User: I'm looking at a 90-residue minibinder against the co-chaperone DjlA N-terminal domain-containing protein from Sulfurovum sp. FS08-3.
The target, possibly one domain of the full protein, is: MEQKIKKSVATILAHIIKVDKRDVAKETPLFCRLMDQDFGCDKGEAEQFLNAIMDEDYDIEEHAALVREALKDDKYTKYKVLDQLNQIICSDAINDKDYEEFLRIREILFPDDQLYCN
The starting binder is: GLEERIIRDFERFRKGGGSAEQAEKILESLPEFLDIVSDDPEAKRFVFRLLLLFLNFLKRELKNGKLSKAERELFSQDFDELVEDFLARQ
How does it sit on the target?

Expert: The modelling can't place this helical binder reliably, so no contact can be named yet. Structures and binding effects here are all computed scores and models, not experiments. Each round is compared with the best design so far, and its swaps are kept only if binding is predicted to improve.

User: Round one is R45I/R49L, both in the binder's helix 3, with no dependable contacts to go on. Does binding get worse or better?

Expert: Worse, most likely, so the start remains the best design so far. The new pose is unreliable too. Both swaps trade a positive charge for a greasy side chain, which may suit this acid-rich target less, but the pair can't be separated.

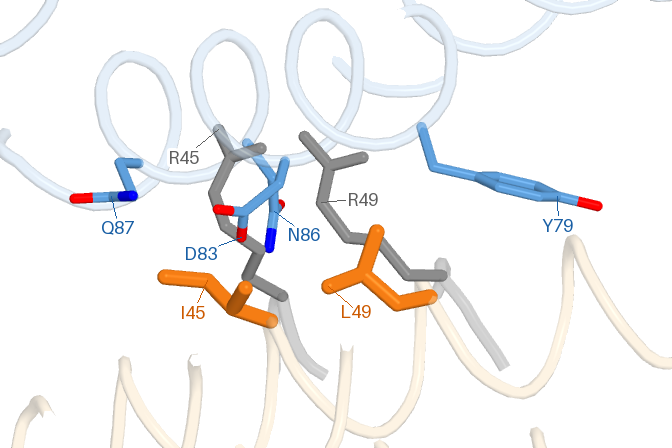
Close-up of R45I/R49L, the old binder laid onto the new pose, with old side chains gray, new ones orange and the target's Tyr79, Asp83, Asn86 and Gln87 blue. The close-ups each come from a single predicted structure, whose polar contacts are dashed; the text goes by what most predictions agree on, which may be fewer bonds.

User: Next is R49I/L52Y, again in helix 3, and again the old contacts are unknown. Would it disrupt binding to the target?

Expert: Yes, binding is predicted to be disrupted, and the start stays in place. Position 49 loses its positive charge again, which may matter, while Tyr52 is bulkier and more polar than leucine. With no trustworthy pose, neither swap can be singled out.

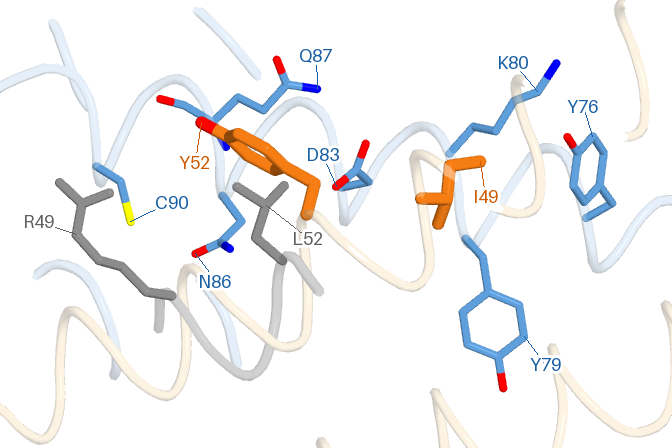
Close-up of R49I/L52Y with the target's Tyr76, Tyr79, Lys80, Asp83, Asn86, Gln87 and Cys90.

User: Now F48L/L55I, two greasy helix 3 residues exchanged for other greasy ones. The starting model doesn't show what they touch. Would this hurt how the binder sticks?

Expert: No, likely no real effect, so the start is kept. The pose is still uncertain. Both positions stay greasy, which may be why little changes, although two opposing effects could also cancel.

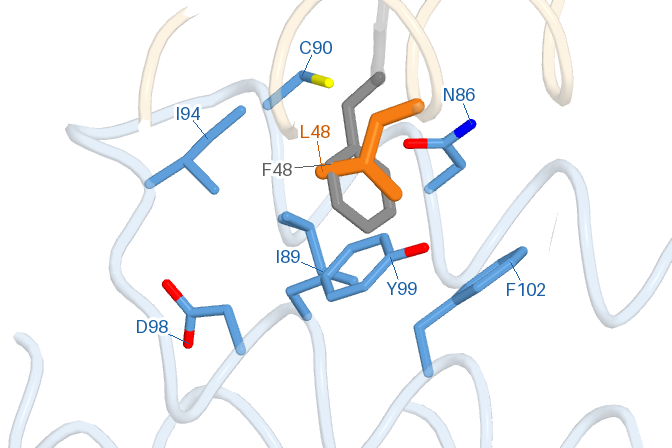
Close-up of F48L with the target's Asn86, Ile89, Cys90, Ile94, Asp98, Tyr99 and Phe102.

User: Round four is E24F/L55Q. Glu24 is in helix 2 and Leu55 in helix 3, both without a reliable contact. Is it worth synthesizing if my goal is tighter binding?

Expert: No, it probably binds worse, and the start carries on. The model gives no clear placement. One swap removes a negative charge and the other puts a polar group where a greasy one was; either could be to blame.

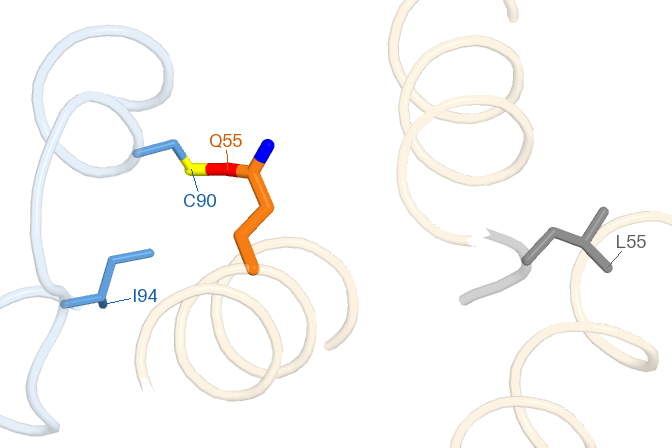
Close-up of L55Q, the old binder laid onto the new pose, with the target's Cys90 and Ile94.

User: What about R45H/F48L, both in helix 3 and both still without known partners? Does it bind less or more avidly than the best design so far?

Expert: Less avidly, by prediction, so nothing is carried forward. F48L looked harmless beside L55I, which casts some suspicion on R45H. Histidine is shorter than arginine and mostly uncharged at neutral pH. That is an inference, since the pose remains unclear.

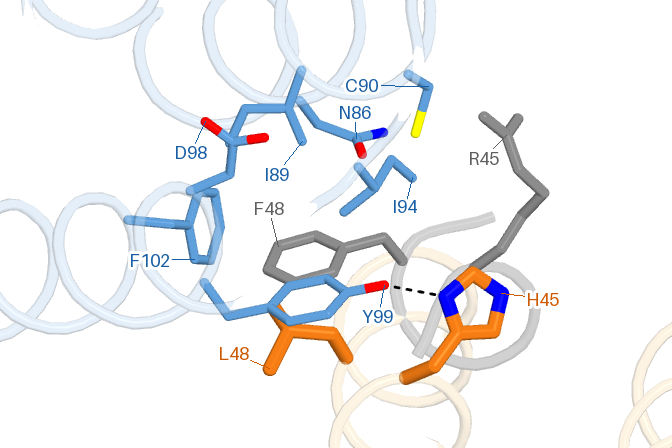
Close-up of R45H/F48L with the target's Asn86, Ile89, Cys90, Ile94, Asp98, Tyr99 and Phe102.

User: Then E24W/K44R, in helices 2 and 3, old contacts unknown. Claim: this variant and the best design so far bind the target about equally. True or false?

Expert: False; the variant is predicted to bind worse, and the start stays. K44R keeps its positive charge, whereas E24W swaps an acid for a large aromatic, so E24W is the likelier culprit. No dependable contact confirms that.

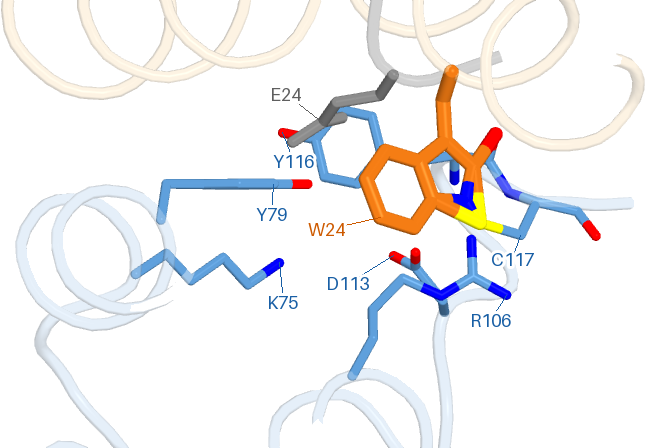
Close-up of E24W with the target's Lys75, Tyr79, Arg106, Asp113, Tyr116 and Cys117.

User: Suppose position 24 stays acidic: E24D/F48W, in helices 2 and 3. The old contacts are still unresolved. Worse or better?

Expert: Worse, most likely, so the start is retained. Asp24 keeps the charge on a shorter side chain, and Trp48 is bulkier than phenylalanine. Either change of size might cost something, but the uncertain pose doesn't say which.

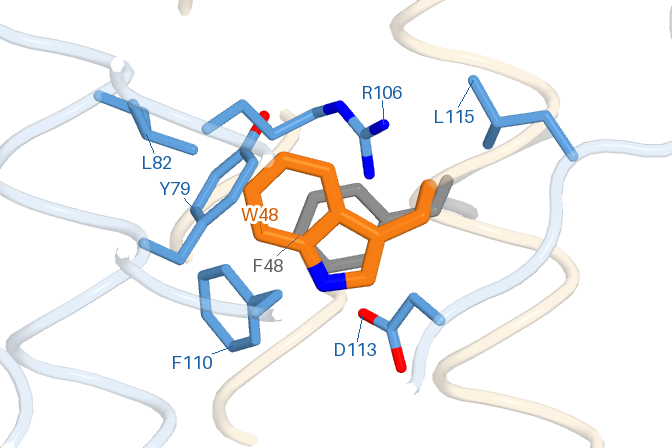
Close-up of F48W, the old binder laid onto the new pose, with the target's Tyr79, Leu82, Arg106, Phe110, Asp113 and Leu115.

User: And E24I/F48H, at the same two positions, with the same lack of known contacts? Would that disrupt binding?

Expert: Yes, disruption is predicted, and the start remains the reference. This pair makes the acidic position greasy and the greasy position more polar, which may be the wrong way round for both. The model still can't show it directly.

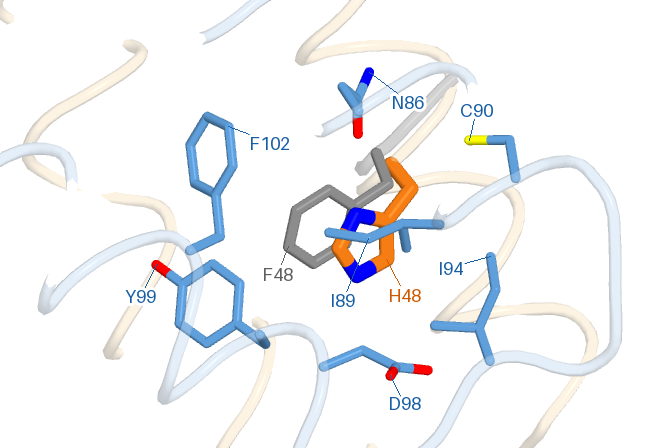
Close-up of F48H with the target's Asn86, Ile89, Cys90, Ile94, Asp98, Tyr99 and Phe102.

User: Round nine is P31V/N56L. Pro31 is in helix 2 and Asn56 in helix 3, neither with a settled contact. Would it hurt how this binder sticks?

Expert: Yes, it's predicted to hurt, so the start is still the best design so far. Adding grease at both positions doesn't help here, and without a reliable pose the contacts can't explain why.

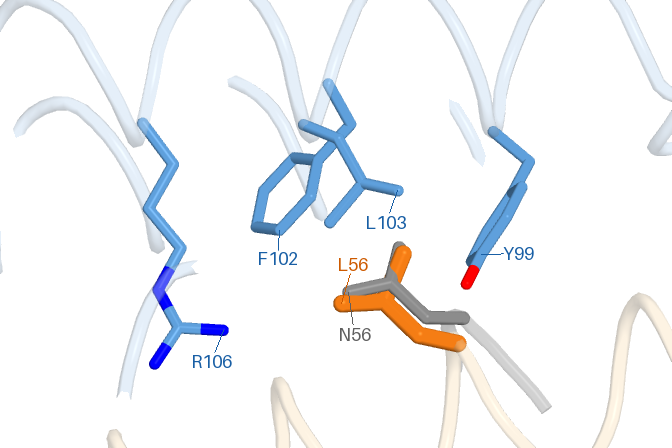
Close-up of N56L, the old binder laid onto the new pose, with the target's Tyr99, Phe102, Leu103 and Arg106.

User: Now L34R/L58I: Leu34 in helix 2 gains a charge, while Leu58 in helix 3 stays greasy. Neither has a known partner. Is it worth synthesizing for tighter binding?

Expert: Yes, likely worth it: the predicted gain is large, and both swaps are carried forward. Contacts can now be named. Arg34 lies against the target's Tyr99, Glu100 and Leu103 and forms a salt bridge with Glu100; Ile58 rests on the target's Tyr79. The new charge pairing may contribute, but the two swaps aren't separated.

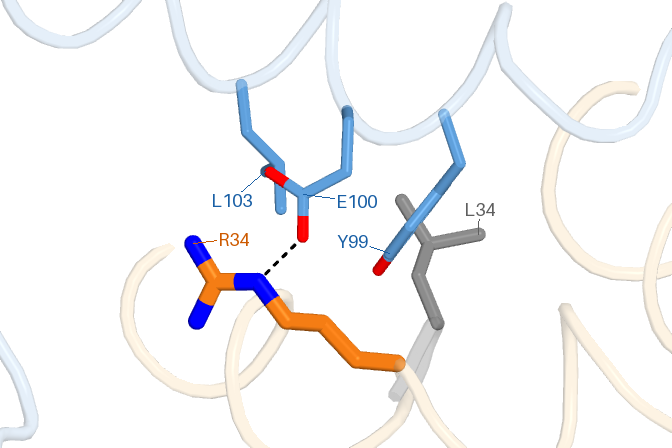
Close-up of L34R with the target's Tyr99, Glu100 and Leu103.

User: From that design, try E28D/P31D in helix 2. Glu28 sits near the target's Asp113, a like charge, and Pro31 only grazes the target's Tyr99 and Leu103. Less or more avidly than the best design so far?

Expert: Much less avidly, by prediction, so the L34R/L58I design stands. The reliable pose is lost at both positions. An acid at 31 would sit poorly beside greasy Leu103, a plausible reason, though E28D changes at the same time.

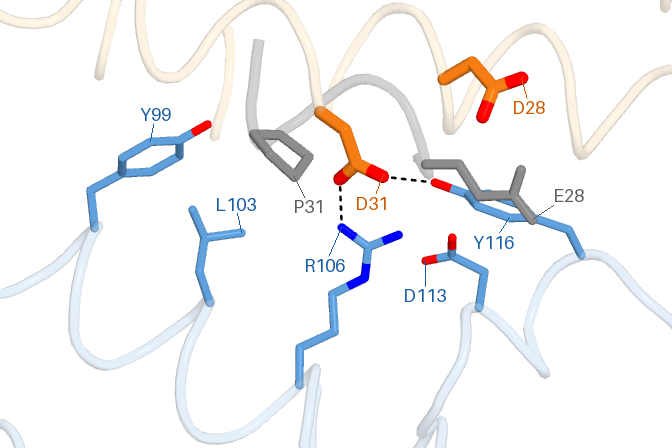
Close-up of E28D/P31D with the target's Tyr99, Leu103, Arg106, Asp113 and Tyr116.

User: Next is E32D/F33M, also in helix 2. Glu32 has no lasting contact, and Phe33 just brushes the target's Tyr99. Claim: it and the best design so far bind about equally. True or false?

Expert: False; the variant is predicted to bind worse, and the best design so far is unchanged. Asp32 still has no lasting contact, and Met33 brushes Tyr99 as before. Elsewhere, the binder's Lys44 loses a hydrogen bond to the backbone of the target's Ile94. These contacts don't clearly explain the drop.

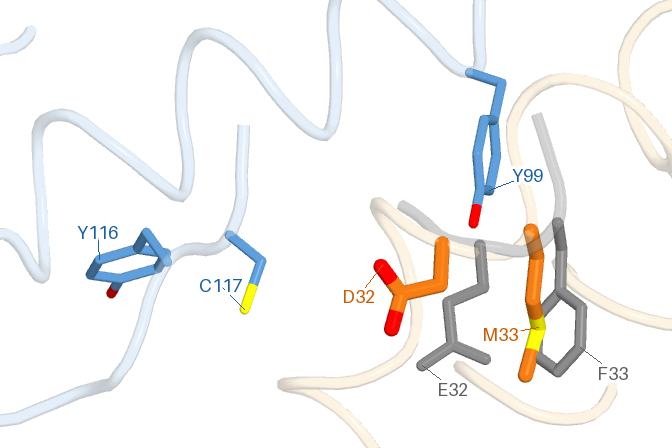
Close-up of E32D/F33M with the target's Tyr99, Tyr116 and Cys117.

User: R34N/V37L goes back to position 34. Arg34 has its salt bridge to the target's Glu100 and also touches Tyr99 and Leu103; Val37, further along helix 2, rests on Tyr99. Worse or better?

Expert: Far worse, most likely, so Arg34 and Val37 stay. Asn34 and Leu37 both still meet the target's Tyr99, but position 34 no longer reaches Glu100 or Leu103, and the binder's Leu30 loses Tyr99 and Leu103. Asparagine's shorter side chain may be part of the reason, with V37L as a confounder.

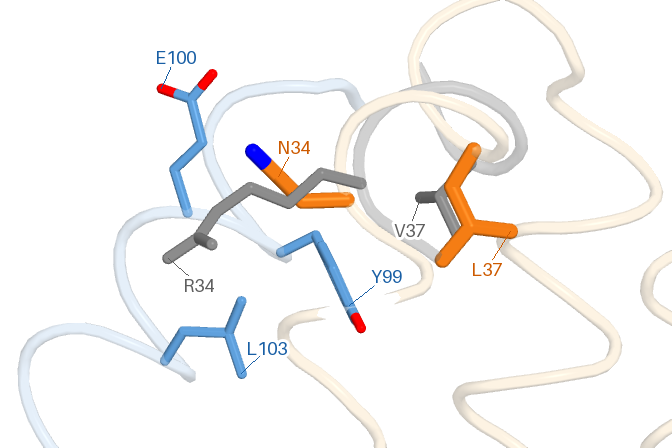
Close-up of R34N/V37L with the target's Tyr99, Glu100 and Leu103.

User: E28D returns, now as E28D/L52G. Glu28 is near the target's like-charged Asp113, and Leu52 in helix 3 lies against the target's Asn86, Gln87 and Cys90. Would this disrupt binding?

Expert: No, it's predicted to enhance binding, and both swaps are carried forward. Asp28 now forms a salt bridge with the target's Arg106, while Gly52 only skims Asp83 and Asn86. Trading a like-charge neighbour for an opposite one may help, but the round doesn't show how much either swap contributes.

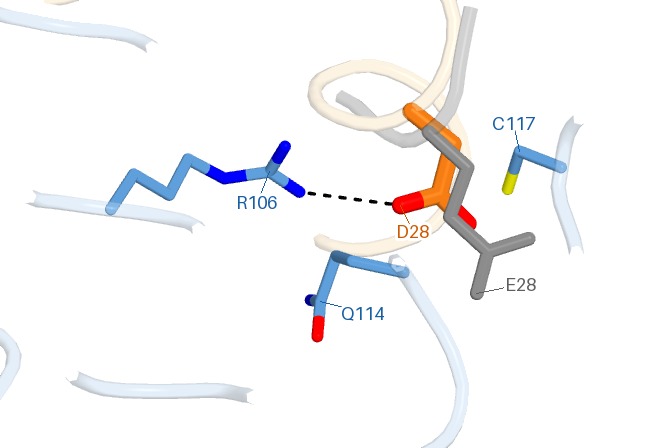
Close-up of E28D with the target's Arg106, Gln114 and Cys117.

User: From there, L27D/P31M in helix 2. Leu27 lightly touches the target's Tyr79 and Arg106, and Pro31 rests on Leu103. Would it hurt how the binder sticks?

Expert: Yes, it's predicted to hurt badly, so neither swap is kept. Asp27 gains a salt bridge with the target's Arg106 and Met31 still rests on Leu103, yet the binder's Leu30 loses the target's Phe102 and Leu103. Placing a charge where leucine was may cost more than the new pairing returns.

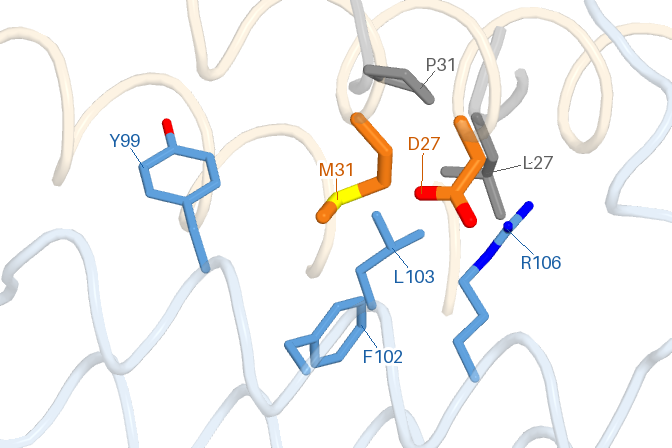
Close-up of L27D/P31M, the old binder laid onto the new pose, with the target's Tyr99, Phe102, Leu103 and Arg106.

User: Now R34Q/K44L. Arg34 pairs with the target's Glu100, and Lys44, at the start of helix 3, pairs with Asp96 while touching Ile94 and Asn95. Both charges go. Is it worth synthesizing?

Expert: Yes, likely worth it; binding is predicted to improve, and both swaps are carried forward. Gln34 now lies on the target's Tyr99, Leu44 covers Ile94, Asn95 and Tyr99, and the binder's Val47 gains Tyr99. Greasy contact at 44 may outweigh the lost salt bridges, though the pair is untested singly.

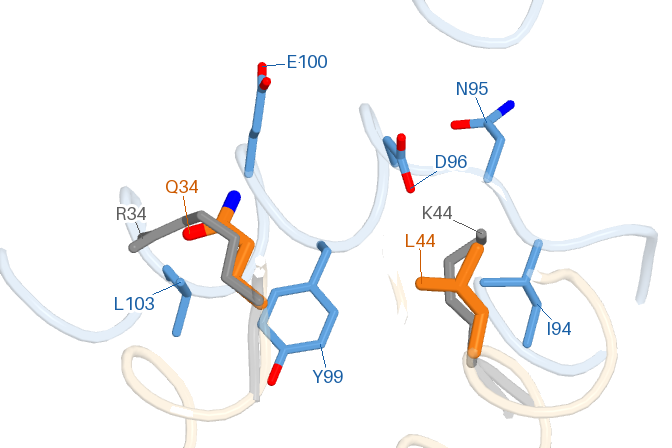
Close-up of R34Q/K44L with the target's Ile94, Asn95, Asp96, Tyr99, Glu100 and Leu103.

User: And P31A/L87Y? Pro31 rests on the target's Leu103, while Leu87 in helix 4 has no lasting contact. Less or more avidly?

Expert: Far less avidly, by prediction, so the best design so far is unchanged. Ala31 only grazes the target's Tyr99 and Arg106, and Tyr87 still makes no lasting contact. The binder's Leu30 also loses Leu103. Alanine's smaller size may explain the lost cover at 31, but L87Y isn't excluded.

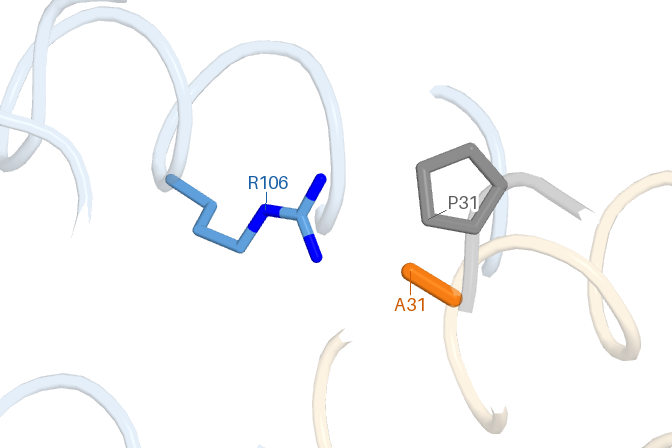
Close-up of P31A, the old binder laid onto the new pose, with the target's Arg106.

User: So which design comes out best overall?

Expert: The one from the R34Q/K44L round, with a large predicted gain over the start. It carries E28D, L34Q, K44L, L52G and L58I.
Its sequence is: GLEERIIRDFERFRKGGGSAEQAEKILDSLPEFQDIVSDDPEALRFVFRLLGLFLNFIKRELKNGKLSKAERELFSQDFDELVEDFLARQ

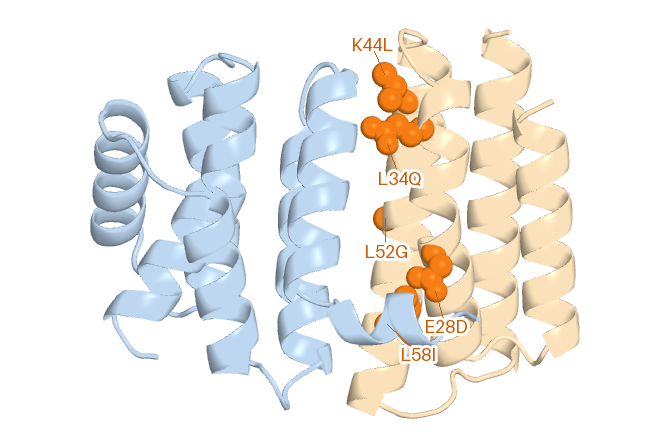
The whole final complex, target pale blue and binder pale orange, with the side chains that differ from the start as orange spheres.

User: What does this target want from a binder?

Expert: The predictions favor two helices around a greasy, aromatic patch with charges at its edge. In helix 3, Leu44, Val47, Phe48, Leu51, Leu55 and Ile58 cover target residues including Tyr79, Asn86, Ile94, Tyr99 and Phe102. Keep these greasy: at 48, leucine looked tolerable beside L55I, while tryptophan and histidine came out worse in mixed pairs, as did glutamine at 55.

In helix 2, Leu30 and Pro31 meet the target's Leu103. Keep Pro31, since valine, aspartate, methionine and alanine all fared worse, though never alone. Position 34 favors a longer polar side chain, Gln or Arg; Asn did poorly alongside V37L.

For charge, Glu24 pairs with the target's Lys75, and all four replacements lost ground in pairs. Asp28 suits Arg106, and Lys59 pairs with Asp83. Arg45 hydrogen-bonds to the backbone of Cys90 and Asp92, so it is worth keeping. So, more tentatively, is Arg49, whose role the contacts don't show.

Avoid an acid at 27 or 31, and don't count salt bridges alone: L27D/P31M gained one and still looked far worse, while R34Q/K44L lost two and looked better.